The target was a bacterial DGC domain protein.

Target sequence: MSKIKVVPCSGIGKVFGLMARESALRVTDVLASDICETACLAHIVSGDDEARAKVEGLNCISVDGCPALCAAKSIKASGGIVKAEFRVVDIMKEHRGKNAGDGTALSEEGWIITDDLADRIAAKAIEIAKEVE

Starting minibinder sequence: QYYYKSPEEFALKVAKRALELYDSDEDRIIFMRGIADDYVINVNYGRKSKEYYKLSEEAKELFKIVYKAYLKLQ

Structure prediction before any mutation:
């Protein structure tokens, strides 16, 4: 089975984009590295047939830092199967009143929330992997 | 590989995708800026870079090229 593609919108200079990126990297580097890998959103978006083949027909998880849903829309447009969509704004609702830092440096609270998000993404990836076995 | 031959080639492809995916200038601008950010991190620095301030400045410059292509397509 191909690895699940975890695709963040990696907005530099935007705190939610940084959280999306860091949570996705924690999943693919640490928490579920044997079943997950990243895919480059910029390549998917700008891509030729080779770039699109990296997600086409494959199980994907999108992690979006903003309401435009750049990762989710781009995966779908390239033929990827979005098995789960995560939005940083949704987890922020569970951490009301917390300041996540800024787009260049997460605060201590920002890292805690990012780790929480990564745990949820990894749990979902494991669930998806069991489903397709 | 994640290659294109020039920033202008990348910019044209991204601008065309923004027009396909979104109906408003506001959403298209958000999208194009996000993709420029993503390219700078992932293609230039291999997803391991933590120099976000420096990368943010590079992404702003790439976004200007993308936006120029977008205006030409209007």
């Amino acid at each position: 089975m191909s690895k699940i593609k975890v695709v963040p919108c990696s907005g530099i200079g935007k705190v939610f984009g940084l959280m999306a990126r860091e949570s996705a990297l924690r999943v693919t580097d640490v928490l579920a590295s044997d079943i997950c890998e990243t895919a480059c959103l910029a390549h998917i978006v700008s891509g030729d047939d080779e770039a699109r083949a990296k997600v086409e027909g494959l199980n994907c998880i999108s992690v979006d830092g903003c309401p435009a849903l750049c990762a989710a829309k781009s995966i779908k447009a390239s033929g990827g199967i979005v098995k789960a969509e995560f939005r940083v704004v949704d987890i922020m609702k569970e951490h009301r009143g917390k300041n996540a830092g800024d787009g260049t440096a997460l605060s201590e609270e920002g890292w805690i929330i990012t780790d929480d998000l990564a745990d949820r993404i990894a749990a979902k990836a494991i669930e998806i992997a069991k489903e397709v076995e | 590989q994640y290659y294109y031959k020039s920033p202008e080639e990348f910019a044209l492809k991204v601008a065309k995708r923004a027009l396909e995916l979104y109906d408003s200038d506001e959403d298209r601008i958000i999208f194009m800026r996000g993709i420029a950010d993503d390219y700078v991190i992932n293609v230039n620095y291999g997803r391991k870079s933590k120099e976000y301030y420096k990368l943010s400045e590079e992404a702003k410059e790439l976004f200007k090229i993308v936006y120029k292509a977008y205006l030409k397509l209007q």

All structures and outcomes described here were predicted by computation rather than measured, and real binding may differ.

## Variant 1: I41->V/S56->A

For I41->V/S56->A, the prediction was enhanced binding over the starting design. In binder helix 2, the smaller valine kept isoleucine's contacts with target I12 and R21, while position 56 in helix 3 let go of target I12. Elsewhere, binder Y4 gained a hydrogen bond to the target A42 backbone, and binder K13 formed a salt bridge with target D48. The benefit may have come from this wider resettling, though neither mutation was tested alone. This variant became the current lead.

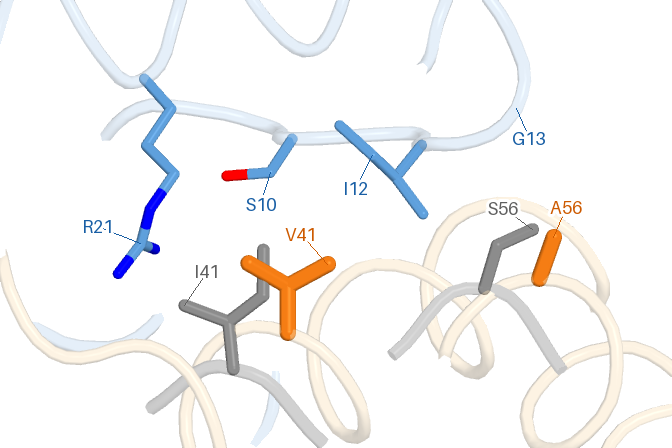
I41->V/S56->A near target I12 and R21, with old side chains in gray, new ones in orange and target residues in blue. Dashes in these pictures mark polar contacts in a single prediction; only those that persist from model to model count as bonds in the text.

## Variant 2: R17->T

In the R17->T variant, the binder's predicted hold on the target was weaker than the current lead's. The arginine in helix 1 had both touched target V45 and hydrogen-bonded to its backbone. Threonine kept only the touch, probably because it was too short to make the bond. Binder Y4 also lost its bonds to the target backbone, and the mutation was dropped.

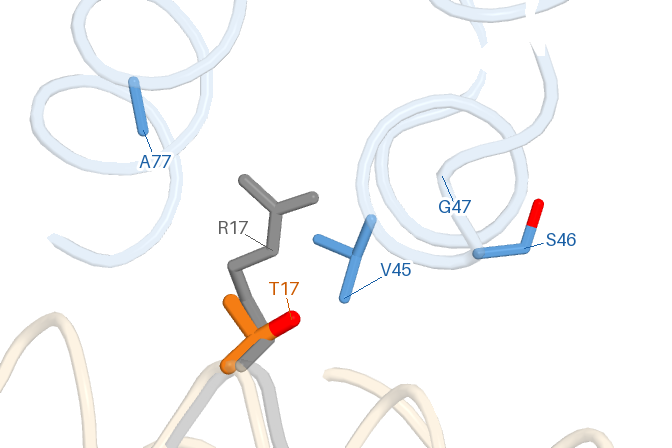
R17->T with target V45, S46, G47 and A77.

## Variant 3: D38->S

The D38->S variant's computed affinity stayed about level with the current lead's. The aspartate in helix 2 had hydrogen-bonded to target S10 and the target A42 backbone, and serine kept only the latter. A new salt bridge between binder K50 and target E22 may have offset the loss. The current lead kept D38.

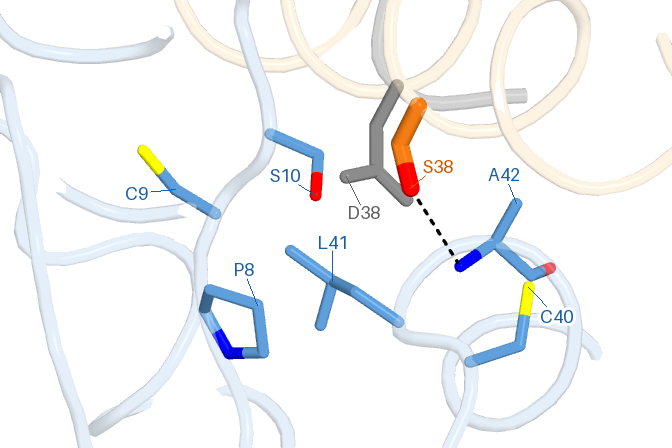
D38->S with target S10, L41 and A42.

## Variant 4: R17->H/Y45->W/Y52->E

The model estimated that R17->H/Y45->W/Y52->E greatly diminished binding. In helix 3, binder Y52 had rested against target I12, L18 and T104 and hydrogen-bonded to target E22. Glutamate retained only the T104 contact and brought a negative charge toward that acidic neighbor. Binder H17 lost the bond to the target V45 backbone, whereas W45 in helix 2 preserved contacts with target R21 and L25. Positions 52 and 17 were thus plausible causes, but their effects could not be separated. None was kept.

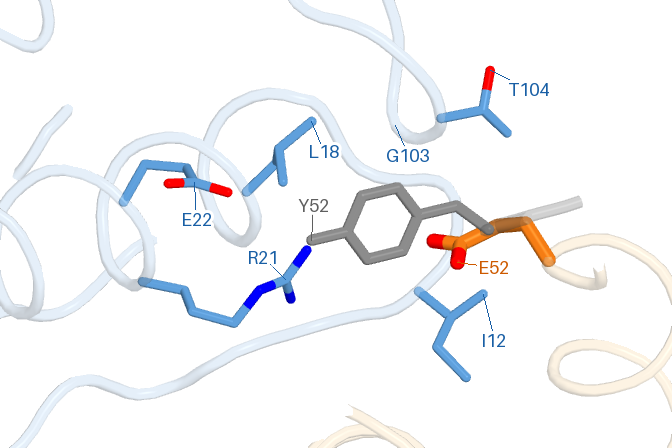
Y52->E with target I12, L18, E22 and T104.

## Variant 5: Y39->F

The Y39->F variant was predicted to bind the target worse than the current lead. Removing the hydroxyl left this helix 2 ring against target A42, so the local contact did not explain the result. Binder Y4, K13 and N42 all lost polar interactions, which suggested a shift in how the binder sat. Tyrosine stayed.

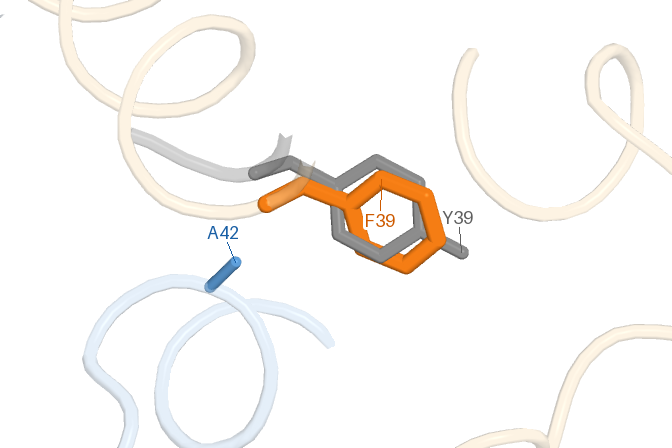
Y39->F beside target A42.

## Variant 6: Y3->N/D38->W

For Y3->N/D38->W, the prediction was sharply reduced binding. In the binder's N-terminal loop, asparagine gave up tyrosine's contacts with target C40 and H43. Tryptophan at 38 spread across target P8, C9, S10 and L41 and bonded to the P8 backbone, but lost aspartate's bonds to target S10 and A42. Bulk may have been a poor exchange for those bonds, although losing the Y3 ring could also have mattered. Both mutations were dropped.

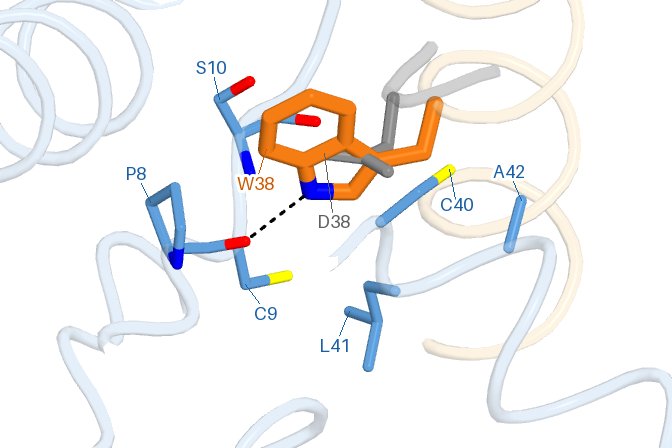
D38->W with target P8, C9, S10 and L41.

## Variant 7: N42->L

In the N42->L variant, the modelled hold on the target was much weaker. Leucine still met target C40 from helix 2, but its hydrocarbon side chain could not reproduce asparagine's hydrogen bond to target R21. Binder D38 also lost its bond to target A42. Since leucine and asparagine are similar in size, polarity was probably what this site needed. The current lead kept N42.

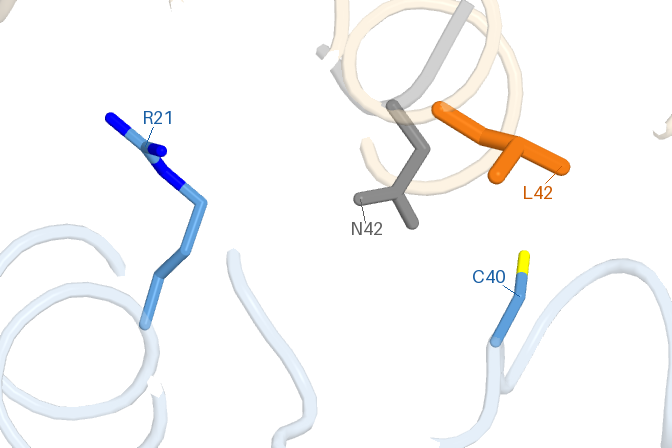
N42->L with target R21 and C40.

## Variant 8: K13->A/N42->R

The K13->A/N42->R variant's expected affinity sank far below the current lead's. Alanine in helix 1 still touched target S46 but had no charge to pair with target D48. Arginine at 42 made no lasting contact, losing both target C40 and R21, perhaps because it was too long and shared R21's positive charge. Either mutation could have contributed, and neither was kept.

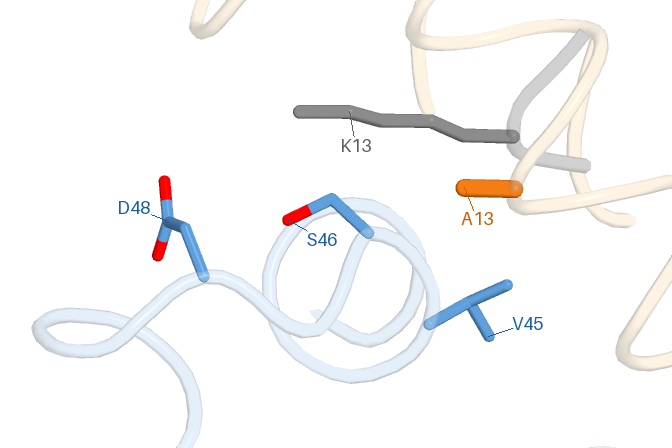
K13->A with target V45, S46 and D48.

## Variant 9: G34->Y/D38->S/Y45->L

The model estimated that G34->Y/D38->S/Y45->L, all in helix 2, diminished binding. Tyrosine reached target C9, G11, C66 and P67, where glycine had made no stable contact. However, binder S38 touched target L41 without aspartate's hydrogen bonds, and binder L45 lost target R21 and L25. D38->S alone had been neutral, which pointed toward the other mutations or the combination. The current lead was unchanged.

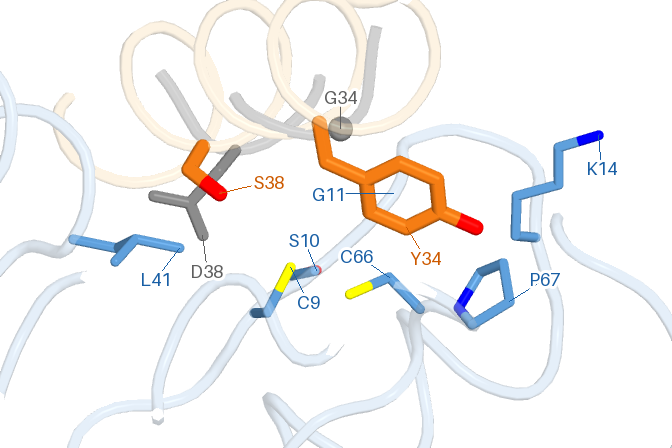
G34->Y/D38->S with target C9, S10, G11, L41, C66 and P67.

## Variant 10: G34->N

The G34->N variant was predicted to bind the target better. Asparagine settled against target C9, G11 and C70, apparently filling space that glycine had left empty. Nearby, binder D38 kept its hydrogen bonds, and binder D37 gained a bond to the target G13 backbone. A modest polar side chain seemed to suit this glycine-rich target loop. This variant became the current lead.

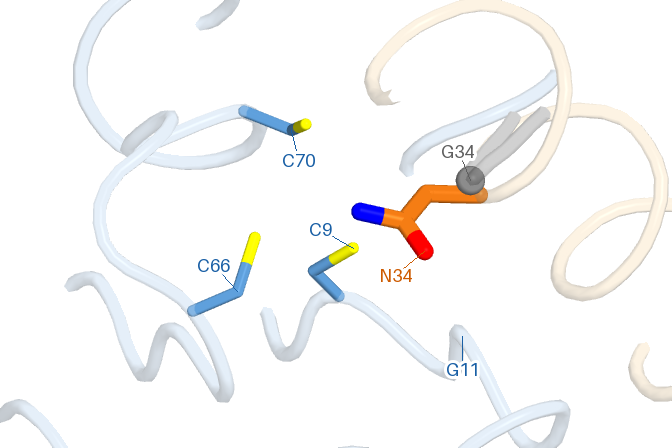
G34->N with target C9, G11, C66 and C70.

## Variant 11: Y4->E

For Y4->E, the prediction was reduced binding. From the binder's N-terminal loop, tyrosine had lain against target S46 and hydrogen-bonded to the backbone of target A42 and S46. Glutamate held none of these contacts, plausibly because it lacked both the broad ring and a hydroxyl to donate a hydrogen bond. Tyrosine stayed.

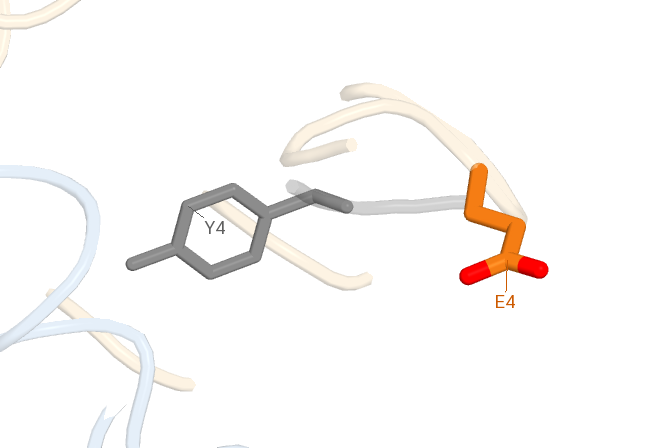
Y4->E, with the old binder overlaid on the new pose and no target residue near enough to draw.

## Variant 12: Y22->W/I35->H/D38->V

In the Y22->W/I35->H/D38->V variant, the computed hold on the target was far weaker. Tryptophan, in the loop after helix 1, kept target K73 but lost the bond to the target A68 backbone. Histidine in helix 2 put a polar ring against hydrophobic target L41 and V45 and lost target A42. Valine at 38 made none of aspartate's hydrogen bonds. Each was a plausible cost, and all were discarded.

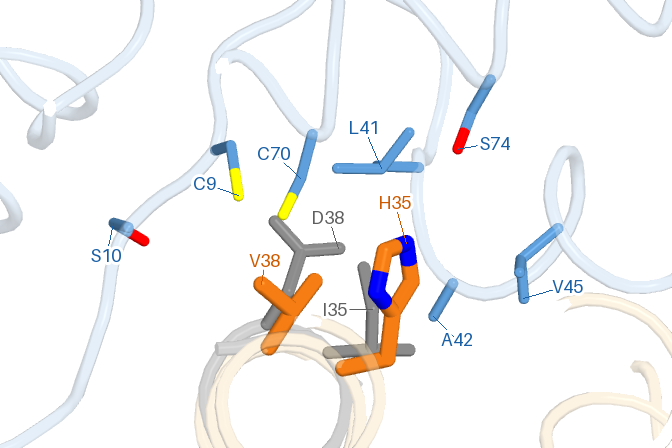
I35->H/D38->V with target S10, L41, A42 and V45.

## Variant 13: F31->P

The F31->P variant's predicted affinity fell far below the current lead's. Phenylalanine in helix 2 had covered target V45 and C70, whereas proline touched target A68 and C70. Binder I35 also lost target L41. Besides shrinking the hydrophobic contact, proline may have disturbed the helix, since it lacks a backbone hydrogen-bond donor. The current lead kept F31.

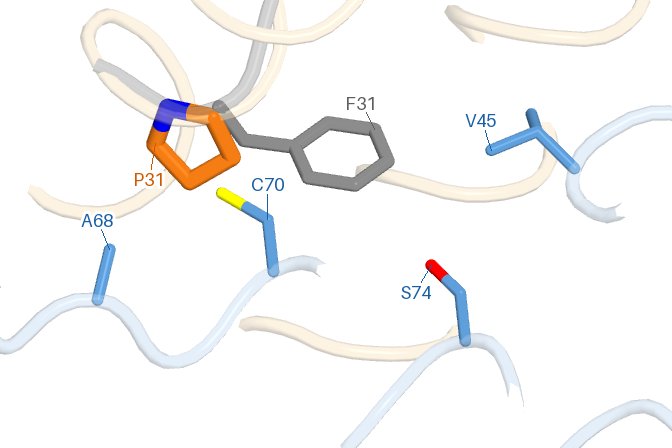
F31->P with target V45, A68, C70 and S74.

## Variant 14: A36->S/R47->P/L55->A

The model estimated that A36->S/R47->P/L55->A boosted binding. Position 36 in helix 2 stayed clear of the target, and position 55 in helix 3 still only grazed target I12. In the loop between these helices, binder P47 and S49 gained backbone hydrogen bonds to target R21, and binder K48 formed a salt bridge with target D29. Proline may have steadied a useful loop shape, though no variant isolated it. All three mutations entered the current lead.

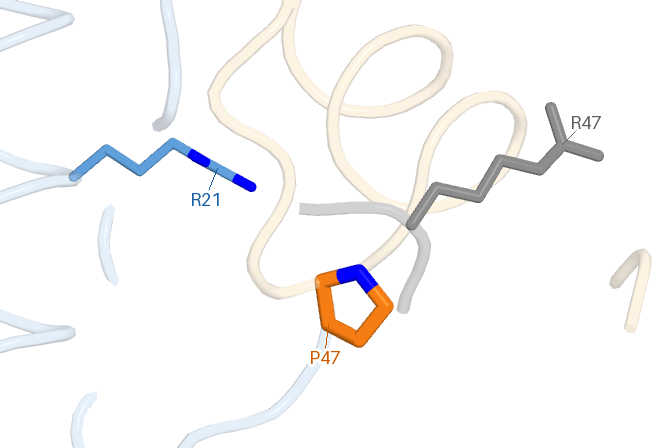
R47->P near target R21, with the old binder overlaid on the new pose.

## Variant 15: K13->G

The K13->G variant was expected to bind the target worse. Glycine lost both lysine's contact with target S46 and its salt bridge with target D48, and binder Y4 lost its bonds to the target backbone. The missing charge pair probably contributed, and glycine's flexibility may also have loosened helix 1. Lysine stayed.

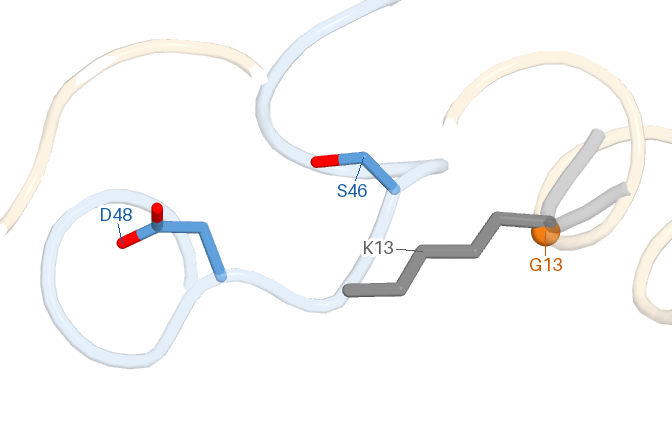
K13->G with target S46 and D48.

## Variant 16: K13->E/L21->V/Y52->F

For K13->E/L21->V/Y52->F, the prediction was reduced binding. Reversing the charge at 13 removed the salt bridge with target D48. Phenylalanine at 52 stayed against target L18, R21 and T104, but lost target I12 and, lacking a hydroxyl, the bonds to target R21 and E22. Valine in helix 1 met target K73, which leucine had only brushed. The lost polar interactions were the likeliest cause, and the variant was set aside.

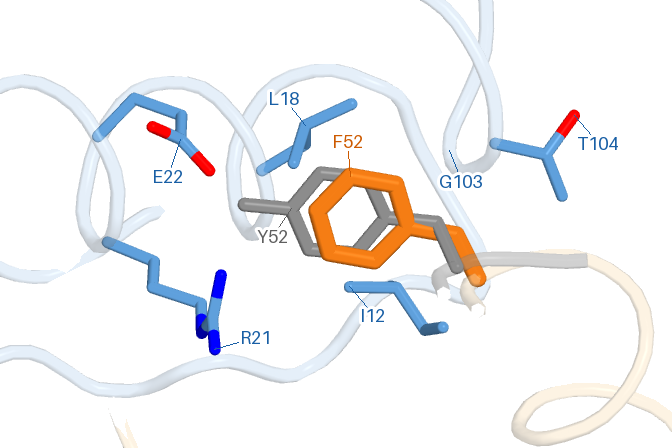
Y52->F with target I12, L18, R21, E22 and T104.

## Variant 17: Y4->A/Y22->R/P47->V

In the Y4->A/Y22->R/P47->V variant, the modelled hold on the target was weaker. Alanine lost tyrosine's contacts with target A42 and S46. Arginine at 22 preserved the bond to the target A68 backbone but placed a positive charge beside target K73. Valine at 47 kept the backbone bond to target R21, so the other two mutations seemed more likely to be responsible. None was carried forward.

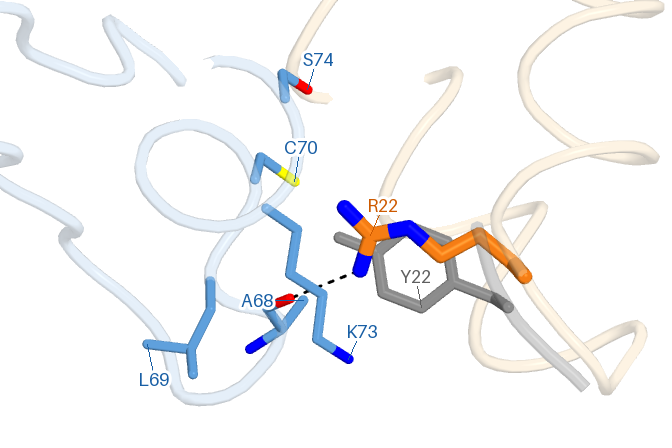
Y22->R with target A68, L69 and K73.

## The best design and what the target favored

The best design was variant 14, which carried G34->N/A36->S/I41->V/R47->P/L55->A/S56->A. It was predicted to bind far better than the start, with a confidently modelled interface.

Final sequence: QYYYKSPEEFALKVAKRALELYDSDEDRIIFMRNISDDYVVNVNYGPKSKEYYKAAEEAKELFKIVYKAYLKLQ

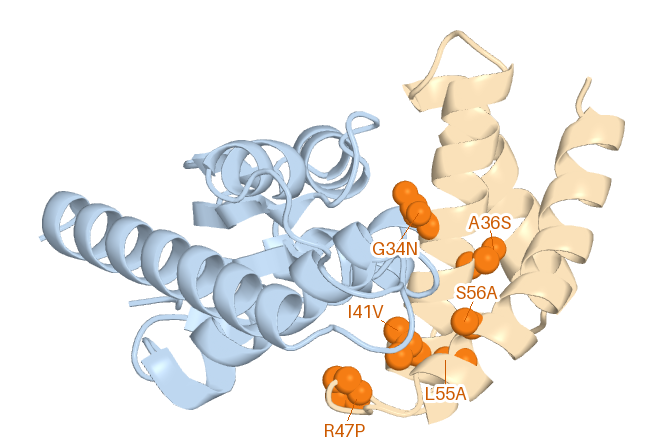
The whole final complex, with the target in pale blue, the binder in pale orange and side chains that differ from the start as orange spheres.

The predictions favored a binder whose helix 2 combined hydrophobic and polar contacts. Binder F31 and I35 covered the patch around target V45, Y39 lay against target A42, and V41 met target I12. Beside them, compact polar residues suited binder positions 34, 38 and 42: asparagine near target C9 and G11, aspartate at target S10 (with serine tolerated on its own), and asparagine bonding to target R21.

Around this center, the predictions favored long, basic side chains at binder 13 and 17, reaching target D48 and the V45 backbone. They also favored tyrosines at binder 4, 22 and 52, which combined ring contacts with hydrogen bonds, and a loop around binder P47 that offered its backbone to target R21. The evidence for positions 22, 35, 41, 47 and 52 came only from combined mutations.

The predictions argued against proline at binder 31, leucine at 42, phenylalanine at 39, shortening R17, and removing the K13 charge or the Y4 ring. Less certainly, they disfavored hydrophobic side chains at binder 38 and like charges placed near target R21, E22, D48 or K73.